Biochemist: The target is large ribosomal subunit protein mL53 from Leptosphaeriaceae, or possibly one domain of it: MITRFLTDVRVTFNPFSPRSKPARLFLSLIPPNARLDGMLIDSKMLPRSSKEPASLTVKFKDGKEMHMDLDKMRITDVMAEVDRHSRQLARKEELSGN

The starting binder is a nanobody, numbered sequentially along its chain: QVQLVETGGGLVQAGGSLRLSCVASGGSPIIAVIGWFRQAPGKERDFVAGIMIGAGILYYQDSVKGRFTISRDNAKNTVYLQMNSLKPEDTAVYYCKAVAYDYDDDDDEYDVWGRGTLVTVSS

Folding the sequences together gives this model.
């Protein structure tokens, strides 16, 4: 997963839920040095009684914000959505260096 | 299957401190999430603090934030709950809980509870 264009990551879920795996895997894919490089990571725990779906919001360096319903997505779906926009930003970066 | 054993409970005066320990043993499971829950007399079991293994993200119930600290010793396969500025309302049986899976089937996660350790805070 391409993470160098992410500025903000917000995850809202219950880590002890049977459905917590996509959110936990996403957070595990973030490089250990991302926070040192300025990425803001905020993880909020949903109460056990909450009916809210697990959610992920990411913000990119160009100001684009994505919101994803993690109850409906596998980790590979999440990675594909993030990487699609990151590849566009990588392409723009290459063209501006020409 | 993994087994969880809590220690460190006891009687303490209000304003005092205790450190609880949760030792994970048995098999060779991978722990994804581990934390502490508590059950006061006549109440339901309630979340206290937790740690997501790998990413190292910590979670606290609002009523304990700033007073309790969860930590982990990877070498000892042990999770600690440092409880400071204890209040009588913190009196409960404290349980360790983990979400775990075996290395050969990471899609079959299961819950494990410890037996609990009693904490009594007197005024």
């Amino acid at each position: 997963m391409i993470t160098r264009f992410l500025t903000d990551v917000r995850v809202t879920f219950n880590p002890f839920s049977p459905r917590s795996k996509p959110a936990r895997l996403f957070l595990s894919l973030i490089p250990p040095n991302a926070r040192l490089d300025g990425m803001l990571i905020d993880s909020k725990m949903l109460p056990r009684s909450s009916k809210e779906p697990a959610s992920l919001t990411v913000k990119f360096k160009d100001g684009k914000e994505m919101h994803m319903d993690l109850d409906k997505m596998r980790i590979t779906d999440v990675m594909a959505e993030v990487d699609r926009h990151s590849r566009q930003l990588a392409r723009k970066e290459e063209l501006s260096g020409n | 299957q993994v087994q969880l054993v809590e220690t460190g409970g006891g009687l303490v005066q209000a304003g005092g401190s205790l450190r609880l320990s949760c030792v994970a043993s048995g098999g060779s499971p991978i722990i994804a999430v581990i934390g502490w829950f508590r059950q006061a007399p006549g109440k339901e079991r309630d979340f206290v603090a937790g740690i997501m293994i790998g990413a190292g993200i910590l979670y606290y119930q609002d009523s304990v934030k700033g007073r309790f600290t969860i930590s982990r010793d990877n070498a000892k396969n042990t999770v600690y709950l440092q409880m400071n500025s204890l209040k009588p309302e913190d009196t409960a049986v404290y349980y360790c809980k983990a979400v775990a899976y075996d290395y050969d089937d990471d899609d079959d996660e299961y819950d494990v509870w410890g037996r609990g350790t009693l904490v009594t805070v007197s005024s």

Where do they meet?

Structural biologist: The target's Pro15–Phe16 loop lies against the binder's framework and CDRs. CDR2 reaches target Leu27 and the strand carrying Ser43 and Met45, while acidic CDR3 residues face target Lys21 and Arg24 on a helix. All structures and binding changes here are computed, not measured.

Biochemist: Should I worry that I34M, in CDR1, might wreck binding?

Structural biologist: Yes, binding is predicted to worsen. Both isoleucine and methionine only graze target Phe16, so the contacts don't explain it. The starting sequence remains the working design.

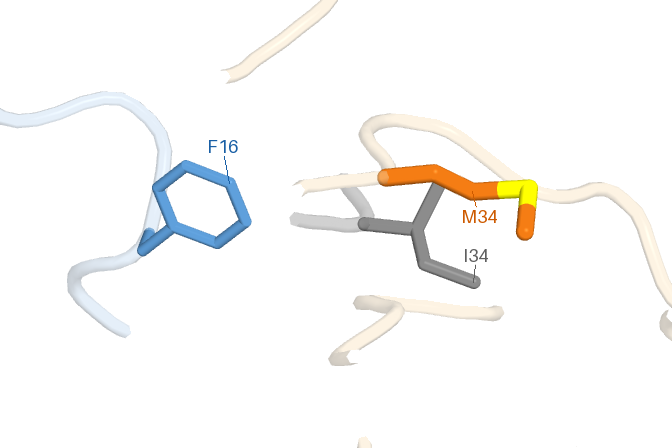
I34M beside target Phe16, with the old side chain gray, the new one orange and target residues blue. Only one of the repeated predictions is pictured each time, with dashes for its possible hydrogen bonds; the text follows the consensus of the predictions, so the two can differ.

Biochemist: Does A55L, in CDR2, bind more tightly?

Structural biologist: Yes, more tightly, by prediction. Alanine hardly reaches target Leu27. Leucine rests against Leu27, Ile30 and Ile41, and its backbone hydrogen-bonds to target Arg35. The longer side chain probably buries this hydrophobic patch. A55L joins the working design.

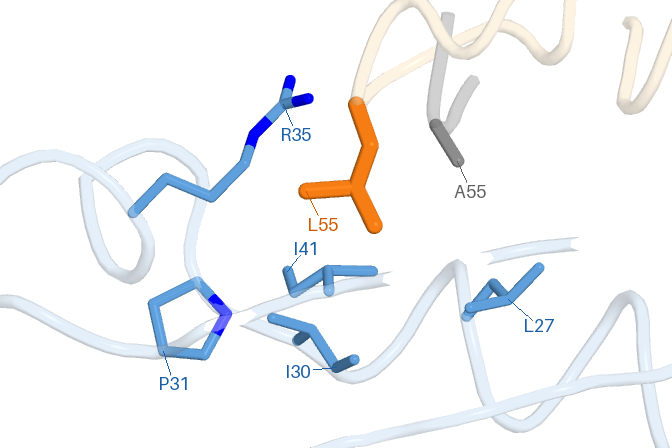
A55L with target Leu27, Ile30, Arg35 and Ile41.

Biochemist: Is I57S a weaker or stronger partner?

Structural biologist: Weaker, the prediction says. This CDR2 isoleucine lies against target Leu27 and Ser43. Serine trades that for a hydrogen bond to target Arg35, and binder Met52 also loses Leu27. The bond apparently doesn't repay the lost packing, so Ile57 stays.

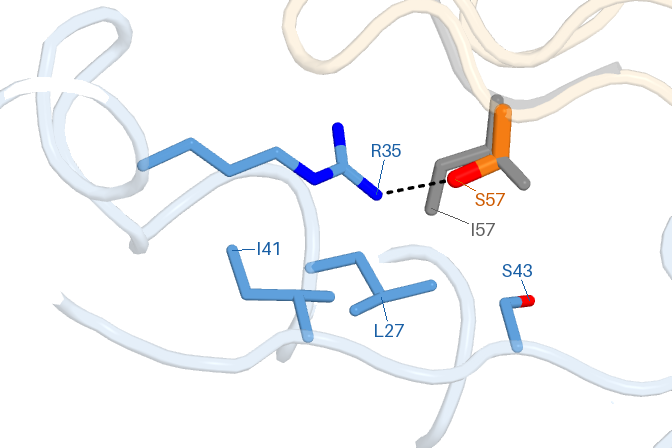
I57S with target Leu27, Arg35 and Ser43.

Biochemist: Would V99I, in CDR3, hold the target more firmly?

Structural biologist: No, it is expected to hold about as firmly. Both side chains touch target Phe16 and Arg24, and the extra carbon finds no new partner. Valine stays.

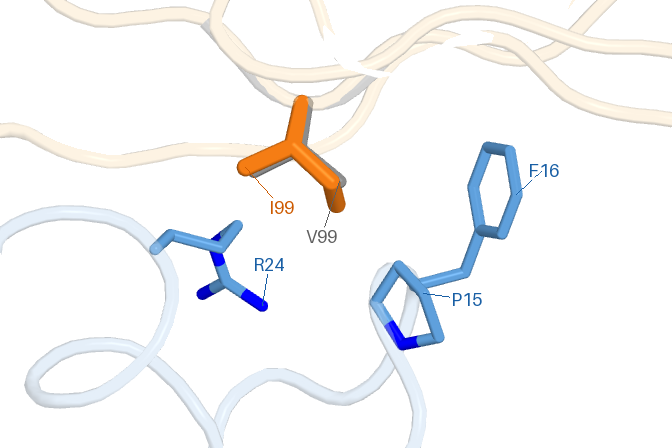
V99I with target Phe16 and Arg24.

Biochemist: Evaluate Y59S: better, worse or equivalent?

Structural biologist: A far worse binder, as modelled. In CDR2, Tyr59 spans target Pro15, Ser43 and Met45 and hydrogen-bonds to Ser43. Serine yields no reliable pose, plausibly because it cannot fill the ring's space. Tyrosine stays.

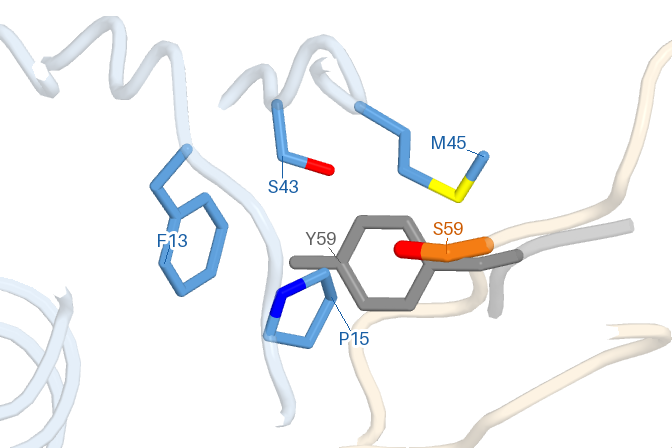
Y59S with target Pro15, Ser43 and Met45.

Biochemist: How does binding shift, if at all, with V33G/I34V/L55F/Y59D?

Structural biologist: Predicted binding falls sharply, and the candidate is dropped. Its pose is too uncertain to read contacts from. It removes the Tyr59 ring and Val33's cover over target Pro15 and Phe16, but no single substitution can be blamed.

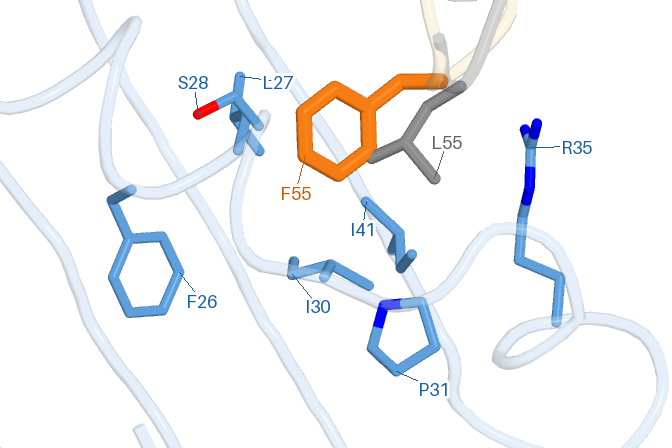
L55F, laid onto the earlier design's pose, with target Leu27, Ile30 and Ile41.

Biochemist: Might V33F/G50L/M52V/L55F damage binding?

Structural biologist: Yes, severely, according to the prediction, so it is discarded. Again there is no trustworthy pose. Larger residues at binder positions 33 and 50 may crowd target Phe16, while valine shortens Met52, which reached target Phe13 and Leu27. Phe55 is another suspect.

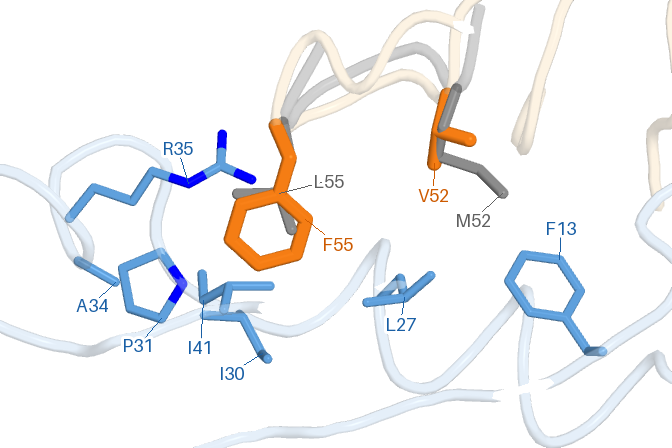
L55F and M52V with target Phe13, Leu27, Ile30 and Ile41.

Biochemist: Does G54N, in CDR2, tighten binding?

Structural biologist: No, computed binding is about as tight. Glycine has no steady contact, whereas asparagine hydrogen-bonds to the backbone of target Leu27 and Ile30 and leans on Ser28. Stripping water from the amide may offset those gains. Glycine stays for now.

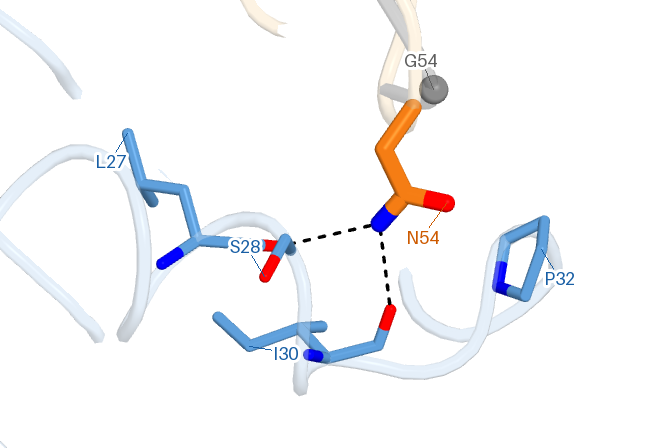
G54N with target Leu27, Ser28 and Ile30.

Biochemist: Is I34M/G54N/V99I/D106Y weaker or stronger?

Structural biologist: Stronger, it appears from the model, and it becomes the working design. In CDR3, Asp106 had no lasting contact; tyrosine lies on target Leu25 and makes a backbone hydrogen bond to Lys21. Binder Tyr101 now reaches Leu25 too. Asn54 bonds to the backbone of target Leu27, Ser28 and Ile30, while positions 34 and 99 keep their contacts. Covering Leu25 may help, but D106Y never appears alone, so the credit belongs to the combination.

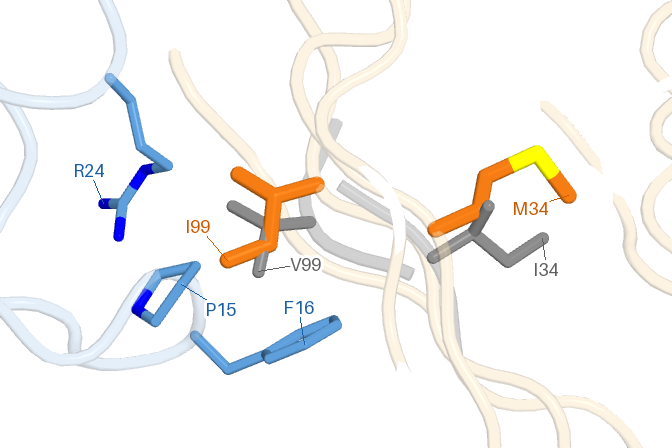
V99I and I34M with target Pro15, Phe16 and Arg24.

Biochemist: Would Y101F give a firmer grip?

Structural biologist: No, the predicted grip is much the same. Phenylalanine keeps target Leu25 and adds Ser28, suggesting the hydroxyl is dispensable. The working design is unchanged.

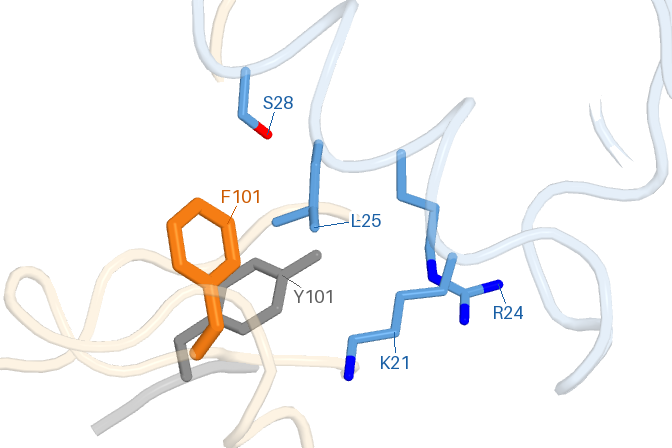
Y101F with target Leu25 and Ser28.

Biochemist: How do you rate L55Y/Y59F/I99Q/Y101F?

Structural biologist: Far worse in the prediction, so it is set aside. Tyr55 gains hydrogen bonds to the backbone of target Ile30 and Pro31 but leaves Leu27, as does binder Ile57. Phe59 lacks the hydroxyl that bonded to target Ser43. Gln99 keeps isoleucine's partners, and Y101F was neutral alone, so I suspect the CDR2 losses.

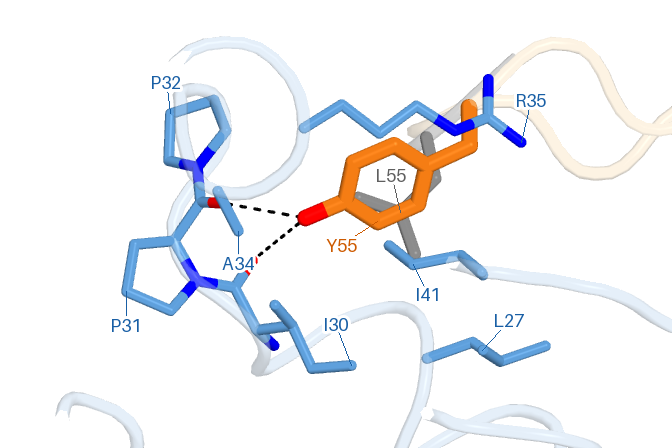
L55Y with target Leu27, Ile30, Pro31 and Ile41.

Biochemist: Which way does binding move, if at all, with G50L/G56L/Y101W/D108E?

Structural biologist: Downward, in the model, so none is kept. Leu50 presses on target Pro15, Phe16 and Met45, but binder Val33 loses Pro15 and binder Phe47 loses Phe16, which hints at crowding. Trp101 adds target Ser28, while Leu56 and Glu108 make little contact.

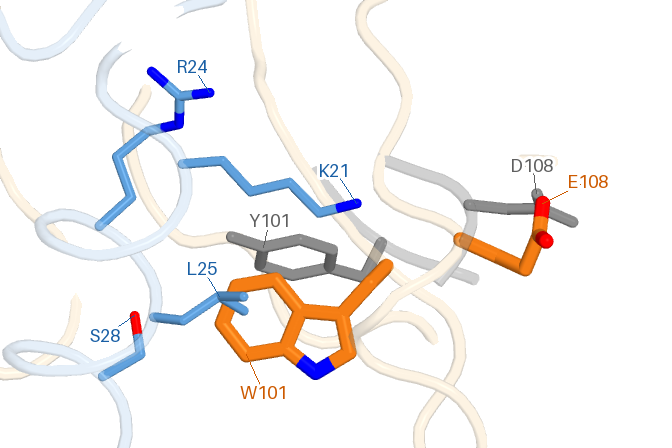
Y101W and D108E with target Lys21, Arg24, Leu25 and Ser28.

Biochemist: Is G56Q/I57D/I99W/D107R a risk to binding?

Structural biologist: No, it seems to leave predicted binding alone. Asp57 swaps packing on target Leu27 for a salt bridge with Arg35 and a hydrogen bond to Ser43. Trp99 adds target Pro18 and a bond to Phe16's backbone, Arg107 reaches target Thr76, and Gln56 finds no steady partner. Gains and losses may cancel. The working design stands.

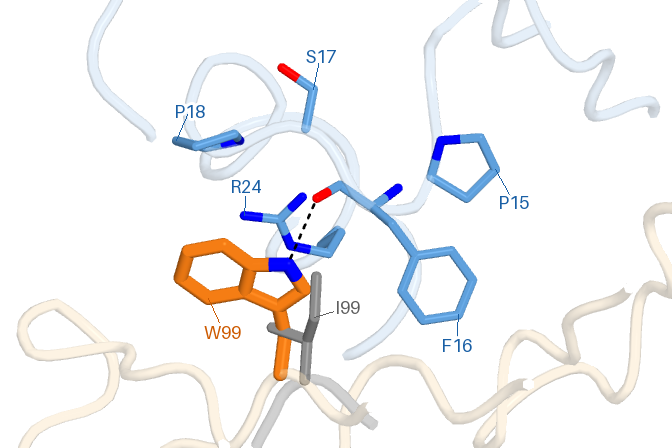
I99W with target Phe16, Pro18 and Arg24.

Biochemist: Does E109S, in CDR3, bind more tightly?

Structural biologist: No, less tightly, as computed. Glutamate lies against target Lys21 and forms a salt bridge with Arg24. Short, uncharged serine only brushes them, so the lost charge pairing is the likely cost. Glu109 stays.

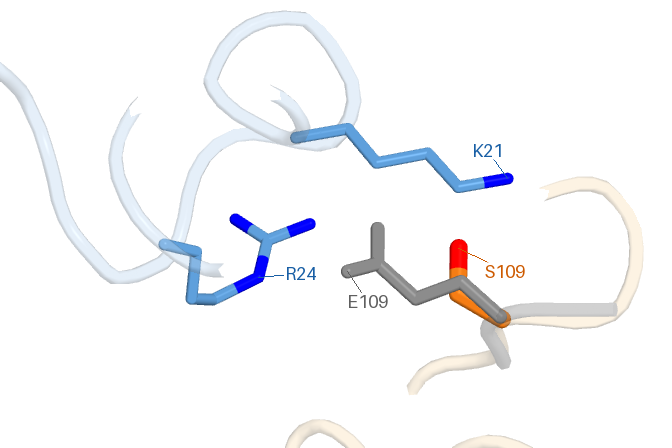
E109S with target Lys21 and Arg24.

Biochemist: Does V33L/I57R/Y106F/D108T make a weaker or stronger partner?

Structural biologist: Much weaker, by prediction, and it isn't adopted. Arg57 pairs with target Asp42 but abandons Leu27. Leu33 reaches target Arg24 as binder Ala32 and Met52 lose it. Phe106 lacks the backbone bond to target Lys21, and position 108 remains peripheral. Their separate effects can't be untangled here.

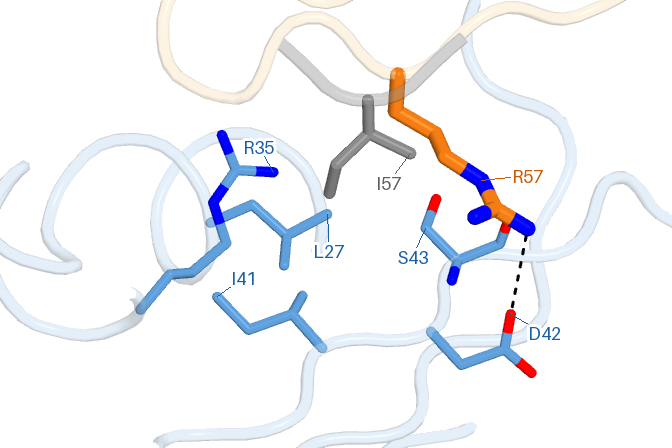
I57R with target Leu27, Asp42 and Ser43.

Biochemist: With L55S, would the binder hold on more firmly?

Structural biologist: No, less firmly, the model suggests. Serine makes a backbone hydrogen bond to target Arg35 but gives up leucine's packing against Leu27, Ile30, Pro32 and Ile41. Like the comparison with alanine, this points to a need for hydrophobic bulk. Leucine stays.

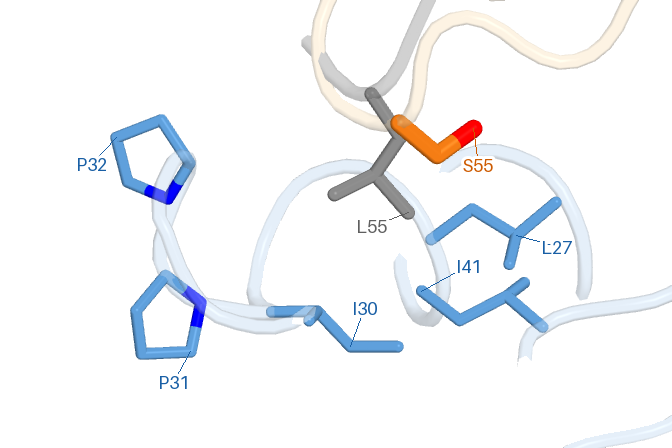
L55S with target Leu27, Ile30, Pro32 and Ile41.

Biochemist: Is N54H/Y59M/K97V/Y101Q better, worse or equivalent?

Structural biologist: It is predicted to be far worse, and isn't carried forward. His54 bonds to the backbone of target Ile30 but no longer Leu27 or Ser28. Met59 retains target Pro15 while losing Ser43 and Met45. Val97 and Gln101 still touch target Phe16 and Leu25, respectively. Losing Tyr59 is a plausible cause, though it isn't isolated.

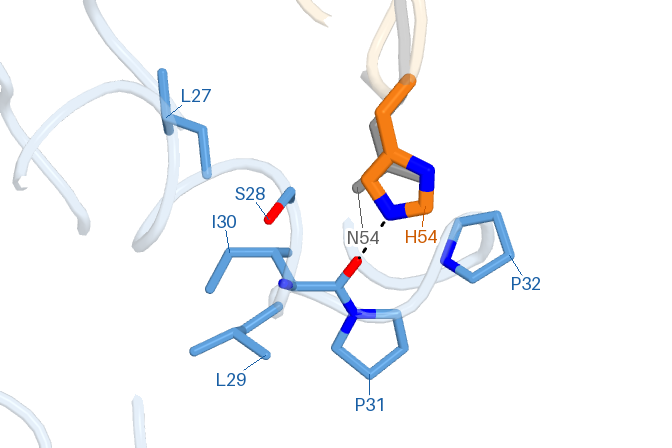
N54H with target Leu27, Ser28, Ile30 and Pro32.

Biochemist: Does Y106F shift binding?

Structural biologist: Not appreciably, in the prediction. Phenylalanine preserves both the packing on target Leu25 and the backbone bond to Lys21, so this hydroxyl also seems unnecessary. Tyrosine stays.

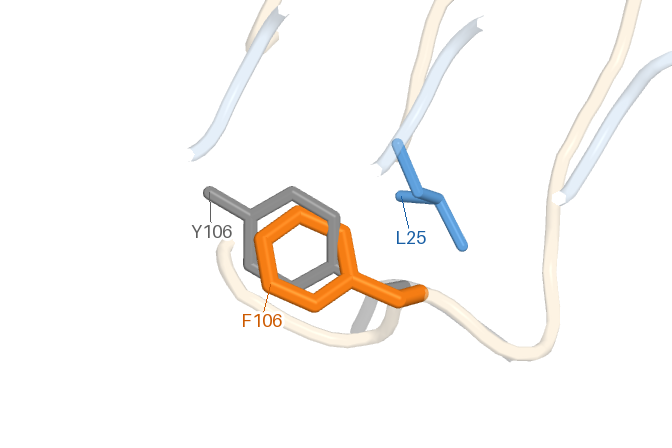
Y106F with target Leu25.

Biochemist: Which design is best overall?

Structural biologist: The one carrying I34M/G54N/A55L/V99I/D106Y, with a confidently modelled interface and far better predicted binding than the start: QVQLVETGGGLVQAGGSLRLSCVASGGSPIIAVMGWFRQAPGKERDFVAGIMINLGILYYQDSVKGRFTISRDNAKNTVYLQMNSLKPEDTAVYYCKAIAYDYDDYDDEYDVWGRGTLVTVSS

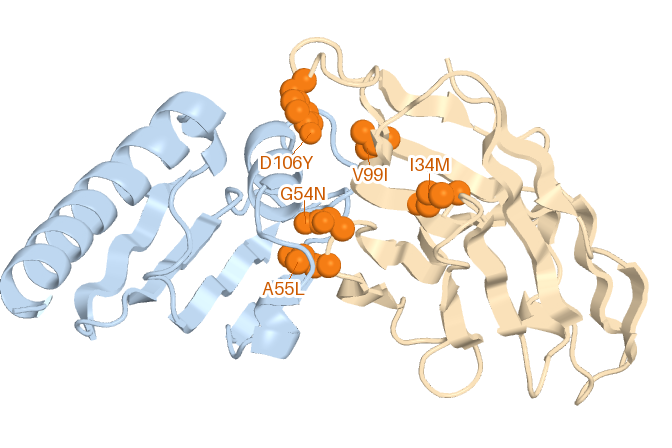
The final complex, with the target pale blue, the binder pale orange and side chains that differ from the start as orange spheres.

Biochemist: So what does this target want from a binder?

Structural biologist: The predictions favor hydrophobic cover from CDR2: leucine at 55 for the target's Leu27, Ile30 and Ile41 patch, supported by Met52 and Ile57, and tyrosine at 59 across target Pro15, Ser43 and Met45. They also favor Glu109 opposite target Arg24.

In the best model, binder Val33, Phe37, Phe47, Lys97 and Ile99 surround target Phe16. Rings at 101 and 106 cover target Leu25, and either can be tyrosine or phenylalanine. Asn54 bonds to the target's backbone, although it brings no predicted gain alone.

The predictions argue against serine at 55, 57, 59 or 109. Aromatics at 55 and extra bulk at 33 or 50 also look risky, though that evidence comes only from combined substitutions. Above all, they discourage giving up close packing merely to add a polar contact.